Biochemist: How does a minibinder grip a surface where greasy helical side chains lie beside an acid-rich loop? That is the problem at this site on thioredoxin reductase from Hamiltosporidium.

Target sequence: MADTNDIIIIGNGPACFTAAIYAATANYKLIVIETHIIDSDTYNFNGCDKICGLENTETCSSYIEKIKEQTKNFSVKIKNGKIKSFGYKNYLYKIEIGDETIYGKSLIIDDKEIFDKYIFNKIDGRMIFKKGCDLDGKETDVSKSVFLCGSADADVEKEAIVLAASGCIAALECKEFLGLIK

Starting binder: SRVEAIRNEIRYVEETMRRYERNPNRSAQSERAYRILERFVDFLEEQLRIAEREERERRRRGQ

Structural biologist: It has to cover the hydrophobic patch while giving the nearby carboxylates polar partners or access to water. Every structure and outcome here is computed, and none is measured.

Biochemist: The first candidate carries p.Ala33Leu, in the binder's second helix.

Structural biologist: The predicted effect is strongly negative. Ala33 rests against the target's Val162, whereas the leucine version yields no reliable binding arrangement. There is probably too little room for the larger side chain.

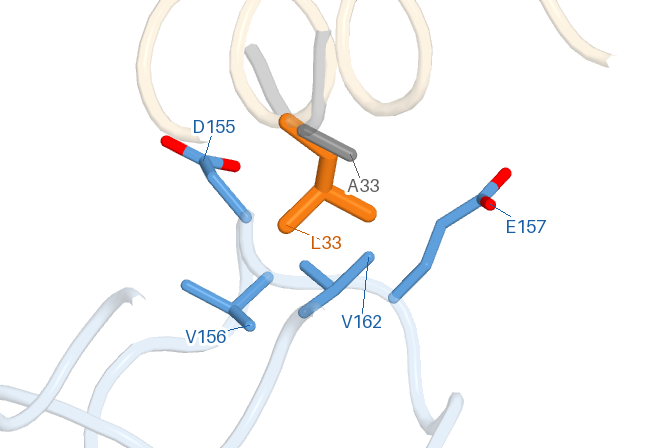
The binder's p.Ala33Leu laid onto the earlier pose near target Asp155, Val156, Glu157 and Val162, with the old side chain gray, the new one orange and target residues blue. Dashes in these pictures mark polar contacts in a single prediction; the description keeps to bonds found in a majority of the models.

Biochemist: What about p.Glu9Asn + p.Arg32Leu + p.Arg39His?

Structural biologist: Sharply negative in the prediction, with no dependable pose. In the first helix, Glu9 only grazes the target's Tyr22, but in the second, Arg32 and Arg39 form salt bridges to target Asp153 and Glu173. Losing those charge pairs is a plausible cause, though the mutations cannot be judged separately.

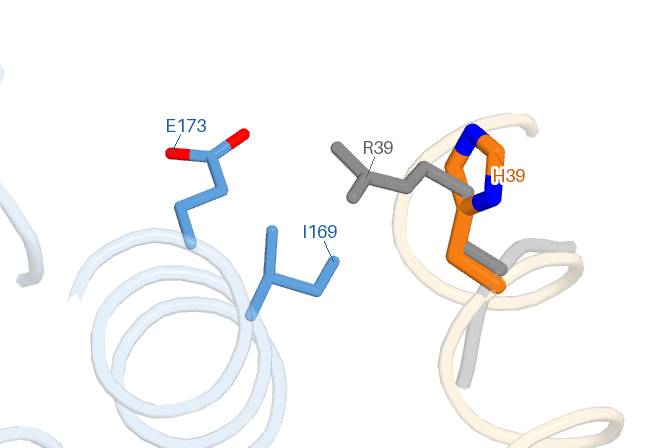
The binder's p.Arg39His beside target Ile169 and Glu173.

Biochemist: And p.Leu37Met, in the second helix?

Structural biologist: The predicted effect is neutral. Leu37 touches the target's Ile161 and Val162, while methionine keeps only Val162. The binder's Tyr20 also loses its hydrogen bond to target Glu159, apparently at little cost. The starting design remains the current lead.

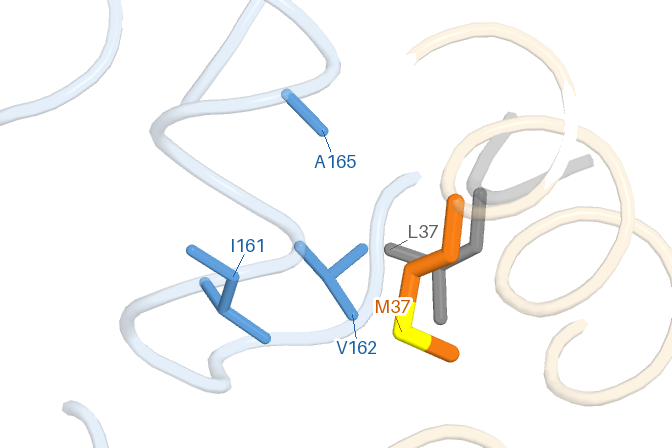
The binder's p.Leu37Met near target Ile161, Val162 and Ala165.

Biochemist: One turn along, what does p.Phe40Leu do?

Structural biologist: It has a large negative predicted effect. Phe40 lies over the target's Ala165 and Cys168, and with leucine the model cannot place the binder with confidence. Such small target side chains may leave a hollow that a broad ring fills better.

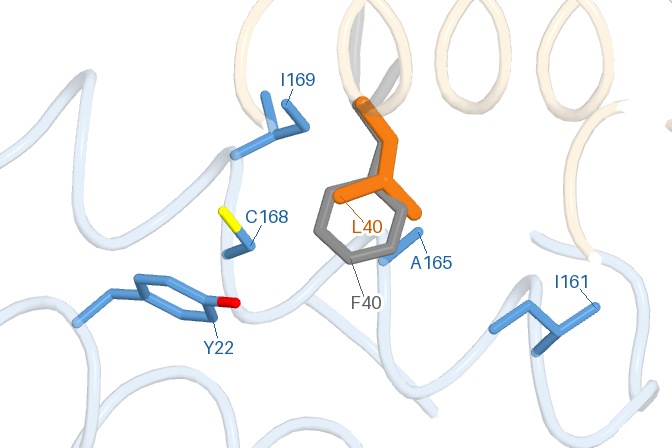
The binder's p.Phe40Leu laid onto the earlier pose near target Tyr22, Ala165 and Cys168.

Biochemist: How does p.Tyr12Thr fare, in the first helix?

Structural biologist: The predicted effect is strongly positive, making this the current lead. Tyr12 hydrogen-bonds to the backbone of target Gly47 and sits against Ile51 and Ile161. Threonine keeps those isoleucines and bonds to the backbone of target Cys52 instead, while the binder's Asn8 and Arg11 gain contact with that cysteine. The shorter side chain may let the helix settle closer to the loop.

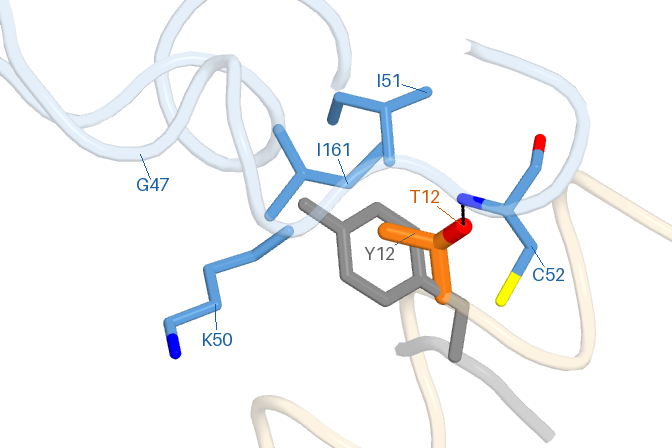
The binder's p.Tyr12Thr among target Gly47, Ile51, Cys52 and Ile161.

Biochemist: Further along that helix, p.Tyr20Trp?

Structural biologist: That comes out negative in the prediction, so tyrosine stays. Tyr20 hydrogen-bonds to the target's Glu157 and Glu159, whereas tryptophan finds no lasting contact. The bulkier ring, lacking a hydroxyl, seems a poor match for this acidic edge.

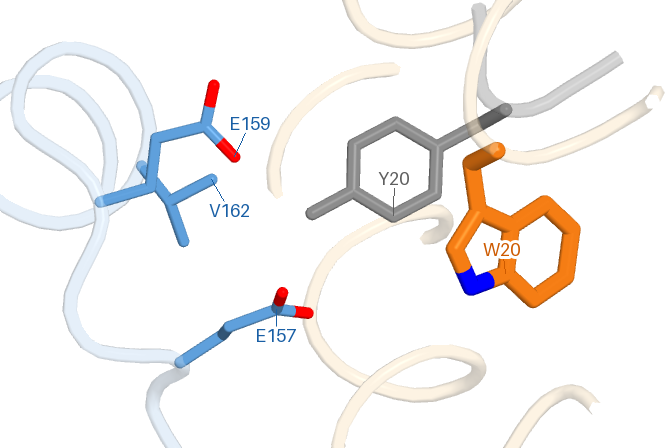
The binder's p.Tyr20Trp near target Glu157, Glu159 and Val162.

Biochemist: What happens with p.Arg2Phe, at the start of the first helix?

Structural biologist: Its predicted effect is positive, and it joins Thr12 in the current lead. Arg2 has no stable partner, while phenylalanine meets the target's Phe74. The aromatic pairing probably extends the buried surface.

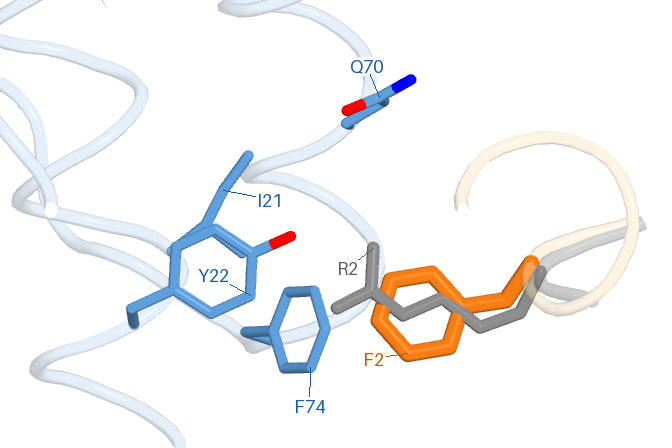
The binder's p.Arg2Phe near target Ile21, Tyr22, Gln70 and Phe74.

Biochemist: And p.Phe40Tyr?

Structural biologist: Essentially no predicted effect, so phenylalanine is retained. Tyrosine still covers the target's Ala165 and Cys168, though it loses the current lead's contact with target Tyr22, as does the binder's Glu9. Set beside leucine, this suggests that the ring is what matters.

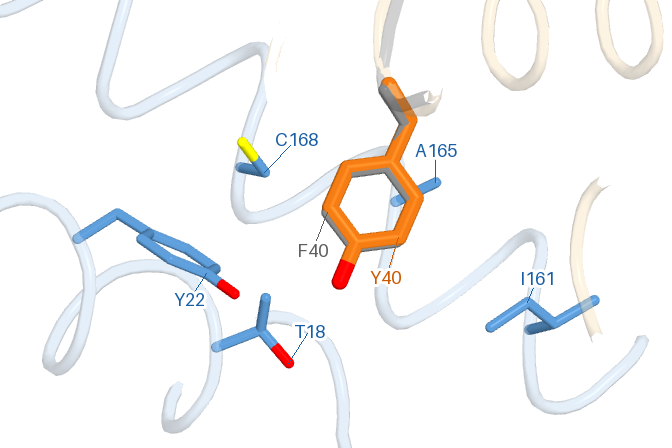
The binder's p.Phe40Tyr near target Tyr22, Ala165 and Cys168.

Biochemist: Back at binder position 33, what about p.Ala33Ile?

Structural biologist: The predicted effect is negative. Isoleucine keeps the target's Val162 and adds Glu157, but the binder's Tyr20 and Gln29 stop packing against that glutamate. As with leucine, extra bulk seems to disturb a close fit, and alanine stays.

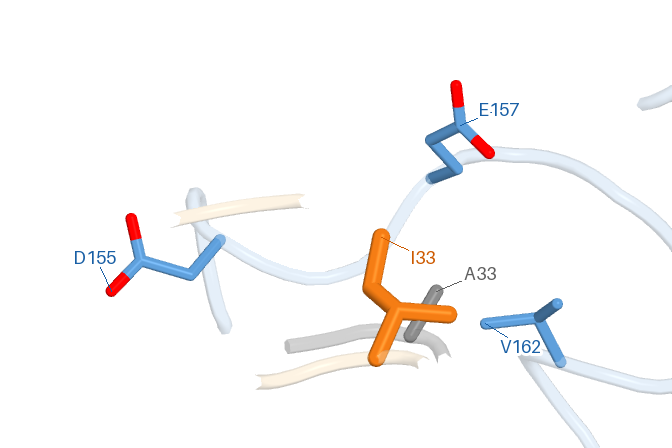
The binder's p.Ala33Ile near target Asp155, Glu157 and Val162.

Biochemist: What does p.Arg19Lys do in the first helix?

Structural biologist: The prediction is heavily negative, so arginine remains. Either residue forms a salt bridge to target Glu159, but arginine lies against target Lys50, whereas lysine merely brings a like charge near it. Arginine's more dispersed charge may suit that neighbor better. The binder's Tyr20 also loses its bond to Glu159, although that loss is tolerated with p.Leu37Met.

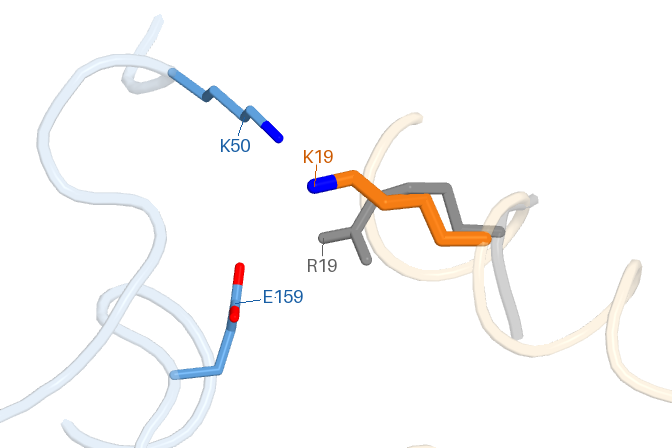
The binder's p.Arg19Lys beside target Lys50 and Glu159.

Biochemist: And p.Ser30Ala, early in the second helix?

Structural biologist: Neutral, as predicted binding goes. Serine hydrogen-bonds to target Glu157 and alanine only brushes it, so that bond appears dispensable.

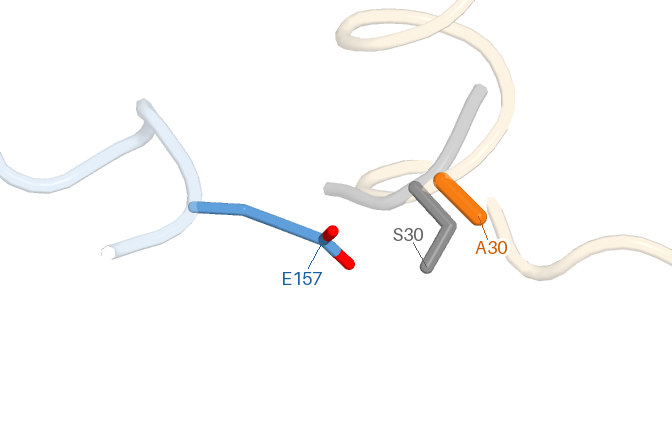
The binder's p.Ser30Ala beside target Glu157.

Biochemist: How about p.Arg11Met, in the first helix?

Structural biologist: The predicted effect is negligible. Methionine leans on the target's Cys52 just as arginine does, suggesting that the contact needs no charge.

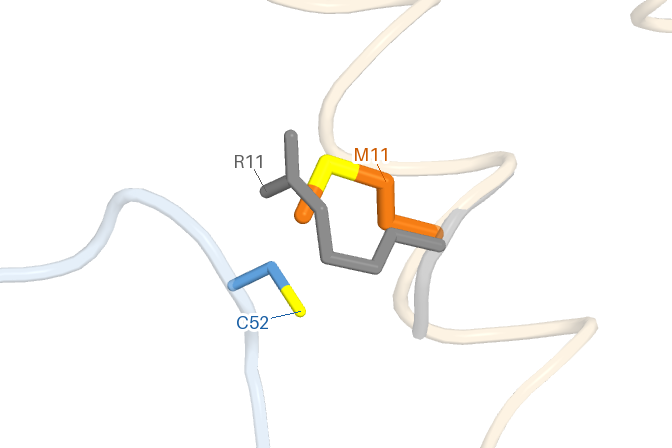
The binder's p.Arg11Met beside target Cys52.

Biochemist: A turn later, p.Glu15Gln?

Structural biologist: No real change is predicted. Acid and amide alike only skim the target's Cys52. The current lead keeps Glu15, along with Arg11 and Ser30.

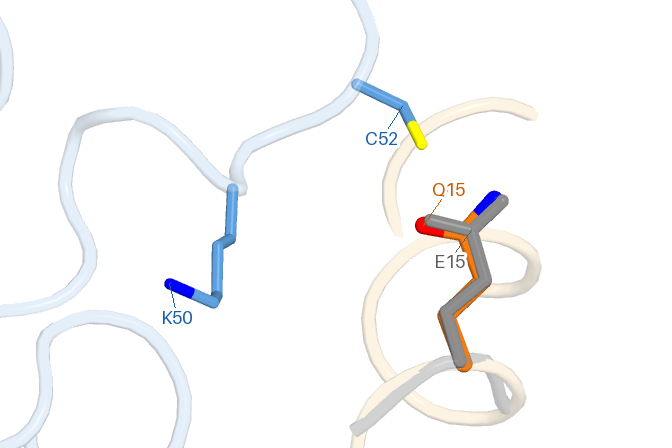
The binder's p.Glu15Gln near target Lys50 and Cys52.

Biochemist: What of p.Glu9Pro + p.Ala33Gly + p.Phe40Leu?

Structural biologist: Together they have a severely negative predicted effect, and no trustworthy pose emerges. In the current lead, Glu9 hydrogen-bonds to target Tyr22, Ala33 meets Val162, and Phe40 covers Tyr22, Ala165 and Cys168. Proline and glycine tend to destabilize helices, but p.Phe40Leu alone is already very damaging in the starting design, so their share is unknown.

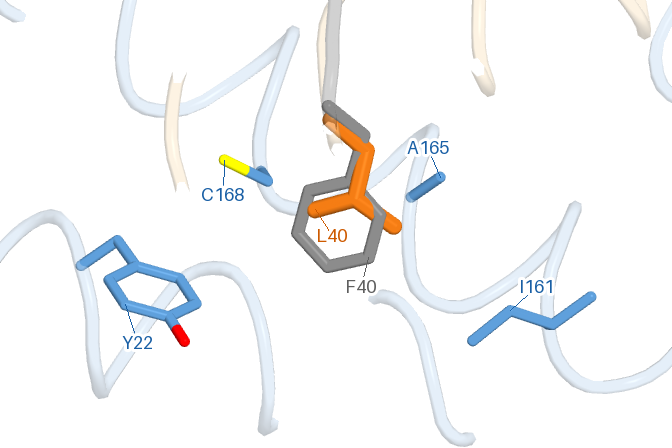
The binder's p.Phe40Leu laid onto the earlier pose near target Tyr22, Ile161, Ala165 and Cys168.

Biochemist: And p.Gln29Lys + p.Ile36Met + p.Phe43His, all in the second helix?

Structural biologist: The predicted effect is positive, and this candidate becomes the current lead. Lys29 keeps glutamine's contacts with target Val156 and Glu157, adding Asp155 and a hydrogen bond to the Ala154 backbone. Met36 trades isoleucine's contact with target Ala165 for Val156, Ser166 and Ile169. His43 touches target Tyr22, Cys168 and Leu172, as phenylalanine does. A cation by the acidic loop and a longer hydrophobic reach could each help, but no mutation can take sole credit.

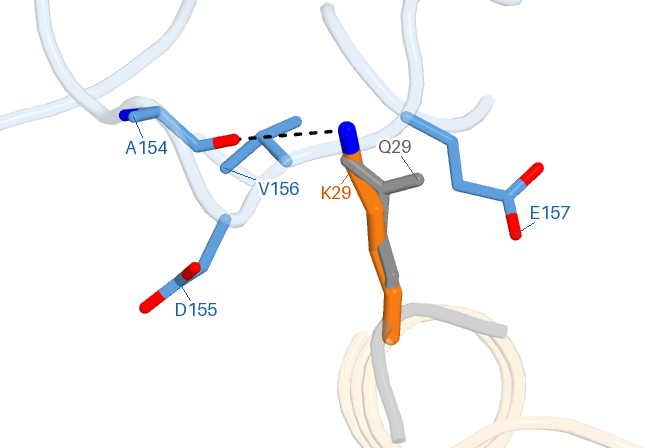
The binder's p.Gln29Lys beside target Ala154, Asp155, Val156 and Glu157.

Biochemist: Next door, p.Ser30Glu?

Structural biologist: The predicted effect is neutral, and serine stays. Glutamate replaces the hydrogen bond to target Glu157 with a nearby like charge. The contacts do not explain why that goes unpenalized.

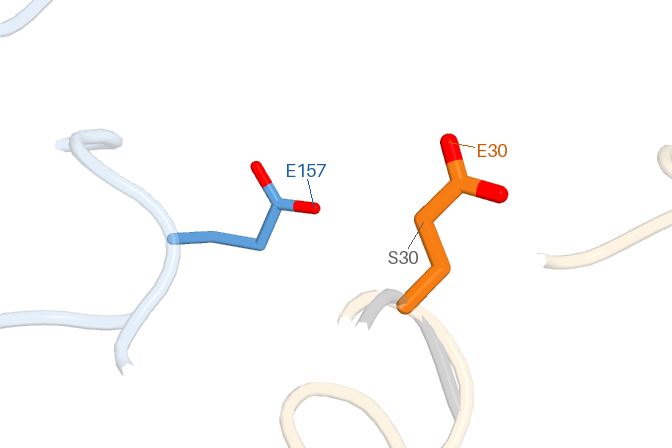
The binder's p.Ser30Glu beside target Glu157.

Biochemist: Which design is best overall?

Structural biologist: The one carrying p.Arg2Phe + p.Tyr12Thr + p.Gln29Lys + p.Ile36Met + p.Phe43His. It is predicted to bind far better than the starting design, with a confidently modelled interface.

Final binder: SFVEAIRNEIRTVEETMRRYERNPNRSAKSERAYRMLERFVDHLEEQLRIAEREERERRRRGQ

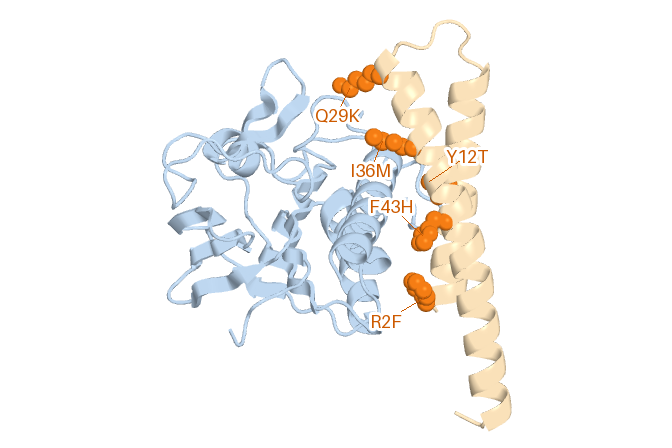
The final complex, with the target pale blue, the binder pale orange and side chains that differ from the start as orange spheres.

Biochemist: So what does this target want from a binder?

Structural biologist: The predictions favor a close hydrophobic fit over the target's helix from Ile161 to Leu172. On the binder, that means a small Ala33, leucine or methionine at 37, and an aromatic ring at 40. Toward the edges, they favor Phe2 against target Phe74, a compact Thr12 by the Cys52 backbone, and Arg19 between target Lys50 and Glu159. Tyrosine is preferred to tryptophan at binder position 20, although it has no steady contact in the final model.

The binder's Lys29, Met36 and His43 are supported only as a set, and the evidence for keeping Arg32 and Arg39 opposite target carboxylates is likewise shared. Binder positions 11, 15 and 30 tolerate the changes tried. The predictions argue against bulk at 33, leucine at 40 and lysine at 19, and helix-breaking residues are best treated with caution.